# Side-chain replacements in a minibinder against sirohydrochlorin chelatase

The target, sirohydrochlorin chelatase from Zetaproteobacteria (possibly a single domain): MKKVLLAHGSSNASHTEQVEALAAEVSELLGEEVGVAYLNDQLLPEGARVLPLFLGEGKHVREDIPSLIAASVDCELLPALTEQSDVIAQMAIDLITRDTRRINALFVLYRFGGFEKLATALYEKMKVCSKHALASLHSEPSVPSLLQHWQAEALKQISVQPLLLFKGSSLVRLQSMMNDVDIEISQGAVLSEHEAFSQLIADCFKAKAVEDKS

The starting 65-residue minibinder: MKKFKKIIRIIYYMLTNENGPYRSEDFSAFRFDDGIIIYSKSSDAWFYYHKKKGELKEFEKDDDE

Predicted complex (target, then binder):
Amino acid sequence: MKKVLLAHGSSNASHTEQVEALAAEVSELLGEEVGVAYLNDQLLPEGARVLPLFLGEGKHVREDIPSLIAASVDCELLPALTEQSDVIAQMAIDLITRDTRRINALFVLYRFGGFEKLATALYEKMKVCSKHALASLHSEPSVPSLLQHWQAEALKQISVQPLLLFKGSSLVRLQSMMNDVDIEISQGAVLSEHEAFSQLIADCFKAKAVEDKS
Amino acid sequence: MKKFKKIIRIIYYMLTNENGPYRSEDFSAFRFDDGIIIYSKSSDAWFYYHKKKGELKEFEKDDDE
């Protein structure tokens, strides 16, 4: 049965390079070829076990991916990465504490469906930080509002950790928001840059496929 | 509304007592430096209490494009 990573896709070649590099690493770990597919593909490879590279149940996971699976022949859909929330939260902590201990941390995520699993796991682990907050790129509390909050409290330095899988447009948007404040900001790496990320993805292929709702 | 009263009780509890998240059958709540985030499973909605402004707002989940 063919294993396939299903990514959002982007006109940005850097995103495609990141996904292809991940697939190569996962292939080596599993001892078999792992393919890549994108949301704008018309069909998935026949008989594929498909792992969606998404941290939550946004529109793509709820609608686009099931439609693509249904249009394809004999494909199985694996759960989104929220099923690995504890490991992902630990990776986020590892990334933001890599260079510094006792940091003032802003964790940035989208509050898609399933986010409470990731928020719970992260909350339990972020106690290693001196101050901590959780912001969204879309809704309140937002990244700008949290940065303004800490600027008004005269914090001199904060560390911002994105809960993003890959560098892309969301990261660029976050960086733009960080440029608008007078605080020294360090940015943690995206999750796919954690050295354990490829093994996490390889392990996800051991999961049971998502059952159809009837 | 019973959900609104419960949310107010959770906020009061979180402001006066606790380390760690609040969890019940329907609600999860998390205290951060700026305020409290509350999620209701039955409503599939979340709430943010801004501590300095004393304001509570309801939001739908984020969604991708």

The site on the target included a helix bearing E116, A119, T120 and Y123, the strand from K131 to L134, and loops around H60, R111 and P141. It offered nonpolar surface interspersed with charges. Nothing was measured in a laboratory: structures were computed, and each effect was judged by a computed score. Each mutant was made from the current lead, initially the starting design, and compared with it.

## F30→Y and K61→A

F30→Y with K61→A was predicted to be very harmful. Binder F30 had rested against target A119, T120 and Y123, while K61 only grazed target R111 and G113. The mutant could not be placed reliably. An added hydroxyl may have been awkward against the helix, although the lysine's loss could also have mattered.

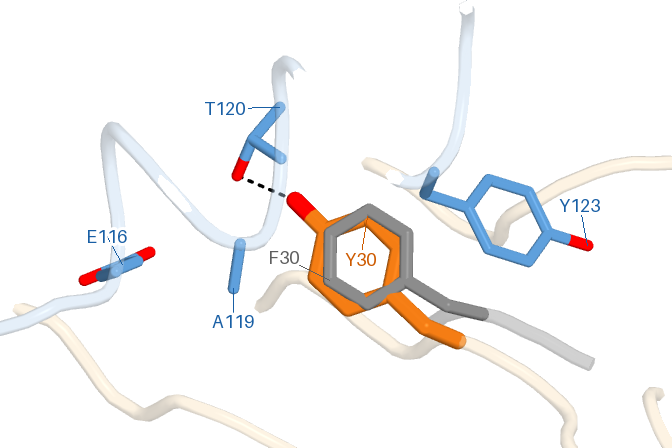
F30→Y beside target E116, A119, T120 and Y123, with the old side chain gray, the new one orange and target residues blue. Each close-up shows one of several predicted models, with close polar atoms joined by dashes; the description keeps to bonds found in a majority of the models.

## G20→S, P21→K and D34→N

Together, G20→S, P21→K and D34→N were predicted to weaken binding greatly. Binder P21 had lain on target Y123, which G20 brushed, and D34 had met target L146 and H149. No dependable pose emerged. Glycine and proline both have unusual backbone preferences, so replacing them may have reshaped their loop.

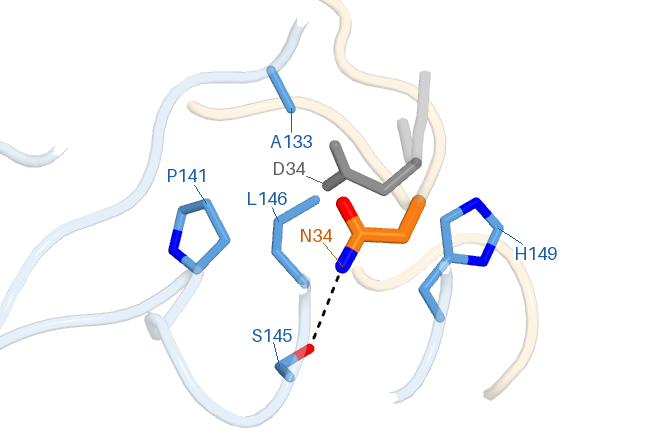
D34→N near target P141, L146 and H149.

## D34→E and W46→L

The mutant carrying D34→E and W46→L was far inferior by the score. Glutamate kept the charge beside target L146 and H149 but lengthened the side chain. Leucine could offer less surface than the tryptophan that had covered target R111 and F115. With the new arrangement uncertain, either replacement could have been responsible.

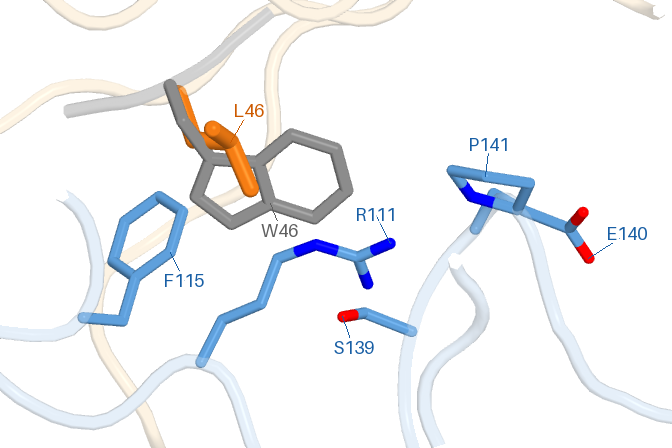
W46→L, superimposed on the lead's pose, with target R111, F115 and P141.

## P21→K and D34→N

P21→K with D34→N was predicted to be harmful. These positions had touched target Y123, L146 and H149, and the mutant found no convincing pose. The decline was smaller than when G20→S accompanied the same pair, suggesting that serine had added a penalty of its own.

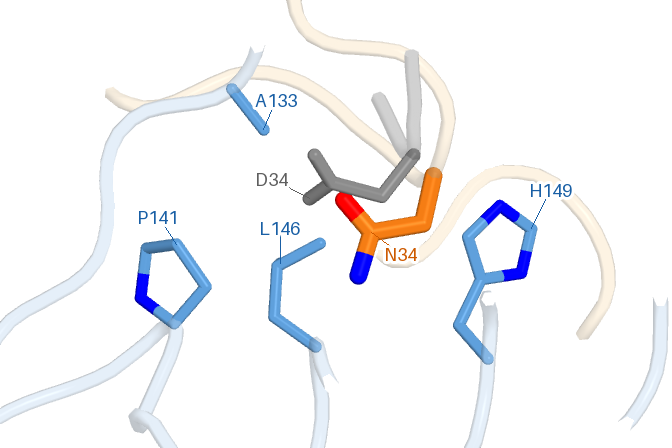
D34→N with target A133, L146 and H149.

## D33→N and D62→Q

D33→N and D62→Q were jointly predicted to weaken binding sharply. Binder D33 had formed a salt bridge with target K131 and hydrogen bonds with H132, H149 and W150. Binder D62 had hydrogen-bonded to target R111, S136 and S139. Amides can hydrogen-bond but cannot form salt bridges, so losing the K131 pairing was one possible cause. No trustworthy model was available to check this.

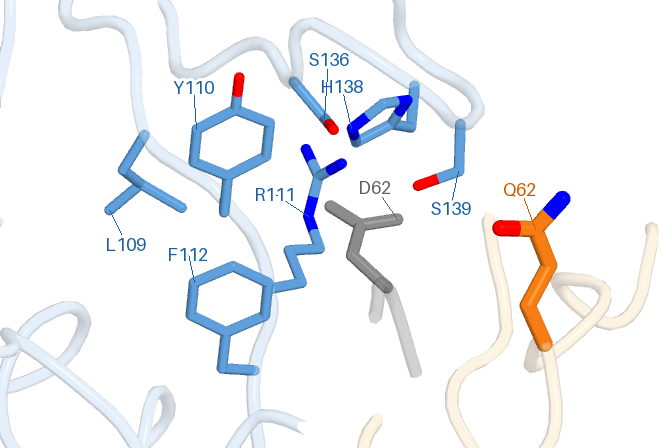
D62→Q, overlaid on the lead's pose, among target Y110, R111, S136 and S139.

## F32→Y, K52→E and D64→S

Combining F32→Y, K52→E and D64→S gave a mutant inferior by the score, with its position unresolved. Binder F32 had nestled among target Y123, M126, H132, A133 and L134, where a hydroxyl might fit poorly. K52→E reversed a charge that had paired with target E153. D64→S shortened a residue that had hydrogen-bonded to the target backbone at K59 and H60.

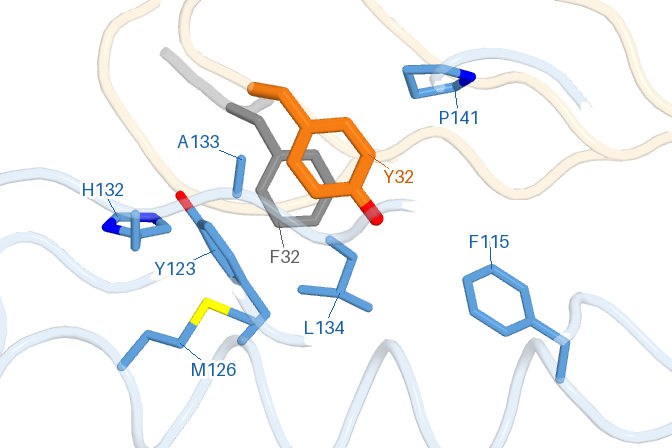
F32→Y amid target Y123, M126, H132 and L134.

## F32→L, D33→S and W46→F

F32→L, D33→S and W46→F were predicted to be strongly harmful as a set. All three shrank side chains, removing the ring beside target M126 and L134, the charge facing K131, and part of the surface covering R111 and F115. Keeping positions 32 and 46 hydrophobic did not suffice to preserve a credible pose.

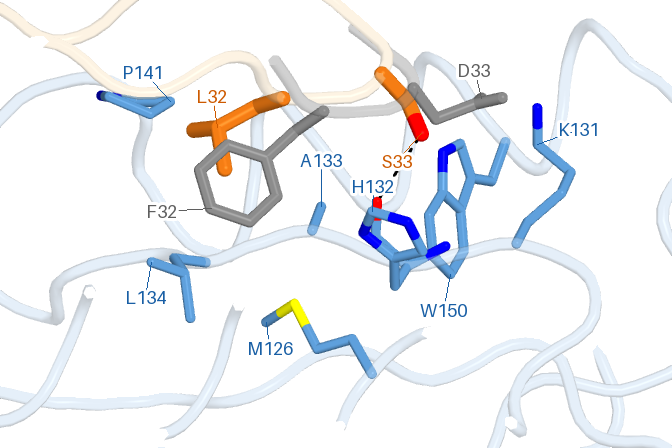
F32→L and D33→S by target M126, K131, L134 and W150.

## R31→A, Y48→L and D63→N

A large weakening of binding was predicted for R31→A, Y48→L and D63→N. Binder R31 had hydrogen-bonded to target Y123 through its backbone, which alanine could in principle also do. The loss of the Y48 ring from target E140 and P141, or of the D63 salt bridge to target R62, seemed likelier explanations, but the mutant's contacts could not be established.

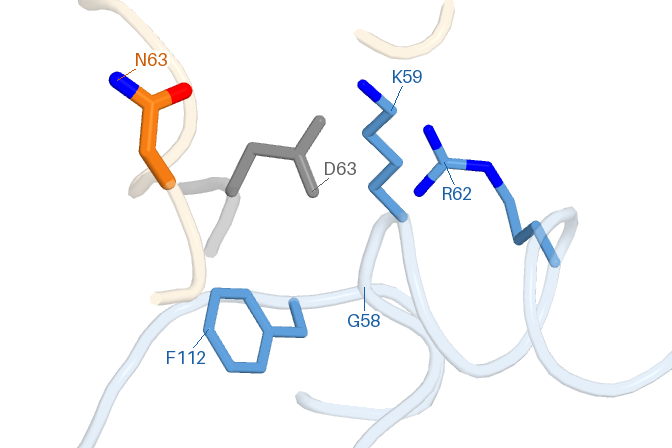
D63→N near target G58, K59 and R62.

## R31→S, Y48→H and D62→N

By the score, the mutant with R31→S, Y48→H and D62→N was much inferior. Histidine offered target E140 and P141 a smaller, more polar ring, and asparagine removed the charge near target R111. The pose was again indeterminate. Positions 31 and 48 had now been changed together twice, leaving their effects entangled.

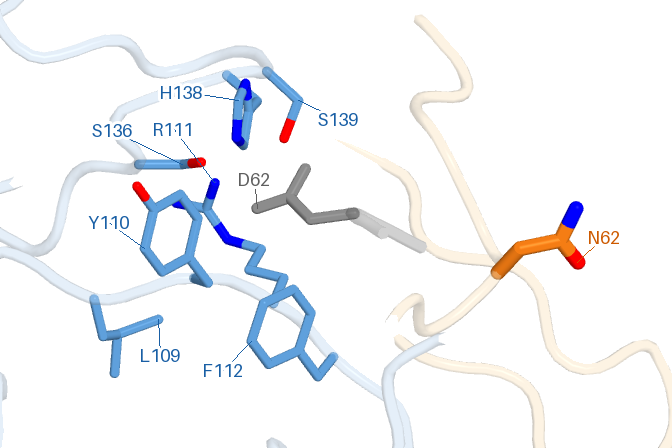
D62→N, mapped onto the lead's pose, beside target R111, H138 and S139.

## F59→D, D63→E and E65→D

F59→D, D63→E and E65→D were predicted to do considerable harm. Binder F59 had leaned on target E140, so aspartate might have brought like charges together. The other replacements kept their charge but altered their reach, near target R62 and H60 respectively. No reliable pose supported a firmer explanation.

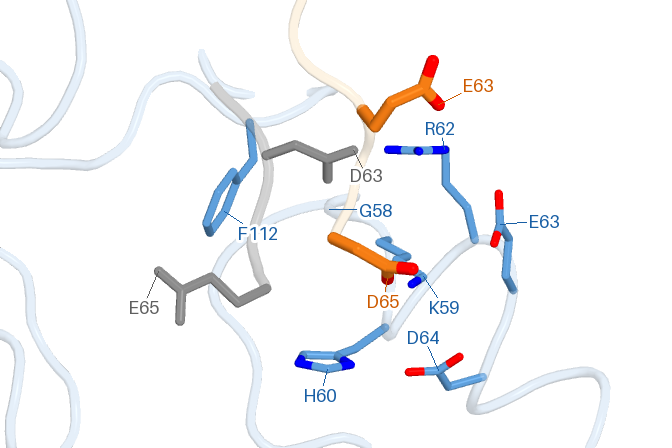
D63→E and E65→D, set on the lead's pose, near target K59, H60 and R62.

## G35→Y, F59→L and D62→Y

G35→Y, F59→L and D62→Y were predicted to strengthen binding, and this mutant became the current lead. Binder G35 had made no steady contact, whereas Y35 lay against target P141 and L146 and hydrogen-bonded to the backbone of L134. Tyrosine plausibly suited this spot by supplying both a nonpolar face and a polar tip. Binder L59 still met target E140, and Y62 touched target Y110 and R111 without the aspartate's hydrogen bonds.

The pose also shifted. Binder W46 reached target E116, while D33 lost its hydrogen bonds to target H132, H149 and W150. The gain could not be assigned to any single replacement.

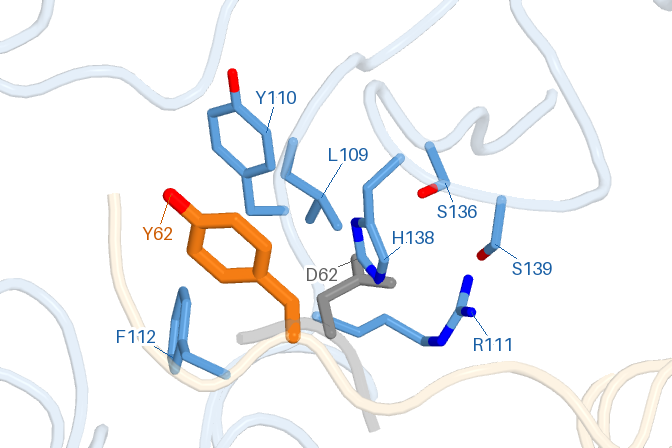
D62→Y with target Y110, R111, F112 and H138.

## F30→I and D64→L

F30→I with D64→L was predicted to weaken binding severely, and left no well-defined complex. In the current lead, binder D64 only skimmed target H60, while F30 still covered target A119, T120 and Y123. Suspicion therefore fell on position 30: branched isoleucine, like the earlier tyrosine, may have matched this helix less well than phenylalanine. Neither had been tested alone.

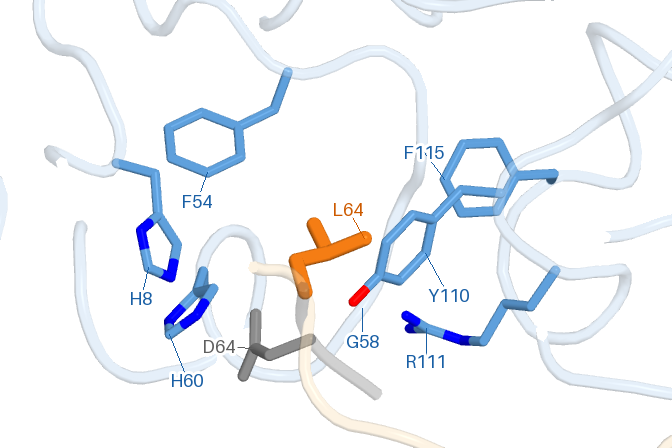
D64→L near target G58, H60 and Y110.

## L59→A and Y62→F

The pair L59→A and Y62→F proved inferior by the score. Binder A59 scarcely reached target E140, against which leucine had packed. F62 retained target Y110 and R111 and added H138. The contacts pointed to lost bulk at position 59, though the missing hydroxyl at 62 could have contributed.

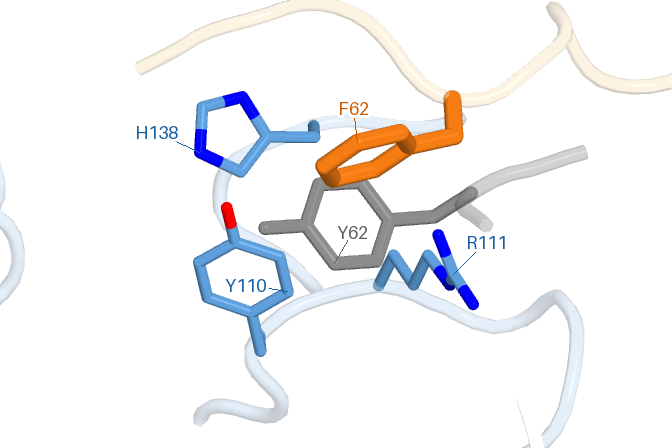
Y62→F beside target Y110, R111 and H138.

## R31→Y and Y62→E

R31→Y with Y62→E was predicted to be harmless but brought no clear gain, so the current lead stayed. Binder Y31 kept the backbone hydrogen bond to target Y123, consistent with a contact that needed no particular side chain. Binder E62 lost target Y110 but remained against R111, whose opposite charge may have compensated.

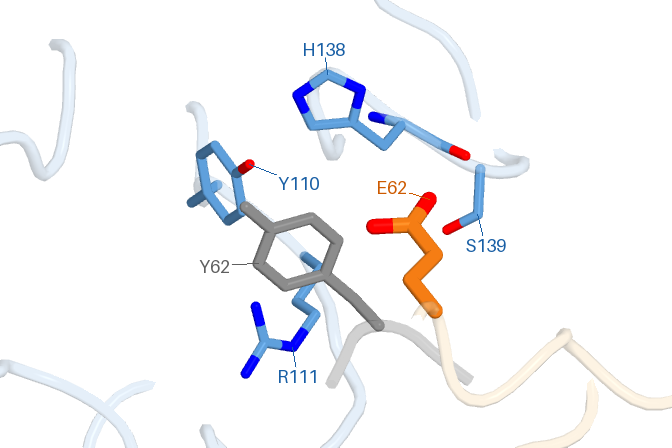
Y62→E near target Y110, R111 and S139.

## I8→R and I37→L

I8→R and I37→L were together predicted to be helpful, and both were carried forward. Binder position 8, in a helix, made no steady target contact before or after. Binder I37 had only grazed target L134 and P141, whereas L37 packed against F112 and P141, perhaps because leucine branches farther from the backbone. Binder W46 gained a hydrogen bond to target E116, although binder D44 also came near that like charge. An indirect contribution from R8 could not be excluded.

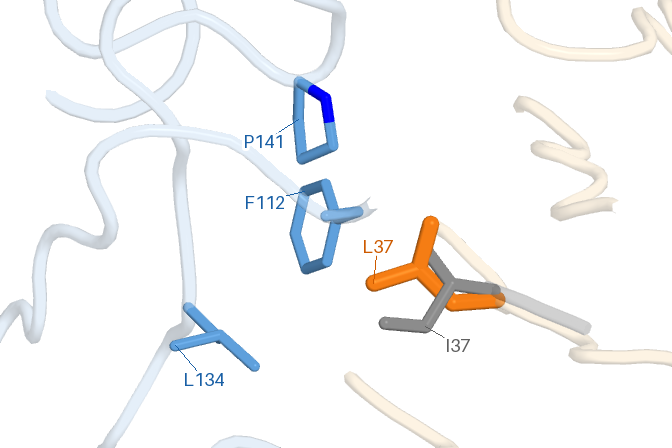
I37→L among target F112, L134 and P141.

## The resulting design and the target's preferences

The best design carried I8→R, G35→Y, I37→L, F59→L and D62→Y. It was far superior to the start by the score, and its interface was modelled with confidence.

Its sequence: MKKFKKIRRIIYYMLTNENGPYRSEDFSAFRFDDYILIYSKSSDAWFYYHKKKGELKELEKYDDE

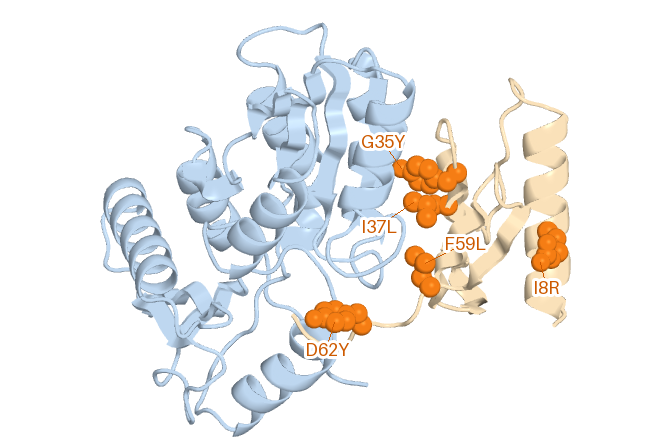
The whole final complex, with the target pale blue, the binder pale orange and side chains that differ from the start as orange spheres.

The predictions favor a broad aromatic and aliphatic binder surface. Phenylalanines at 30 and 32 cover the target's Y123 region, Y35, L37 and Y48 gather around target P141, and W46 meets target F112, E116 and A119. Position 59 appears to need nonpolar bulk, such as leucine, against target F112 and E140.

Polar groups complete the modelled interface. The binder's Y35 hydrogen-bonds to the target's L134 backbone, and binder D33, K57 and E65 form salt bridges with target K131, E140 and R111 respectively. Positions 31 and 62 look more permissive, having accepted tyrosine and glutamate together.

The predictions argue against replacing F30 or F32, shrinking W46 or Y48, neutralizing D33, disturbing the G20–P21 loop, or placing a small or acidic residue at 59. Because replacements were always made in groups, these cautions are inferences from combinations.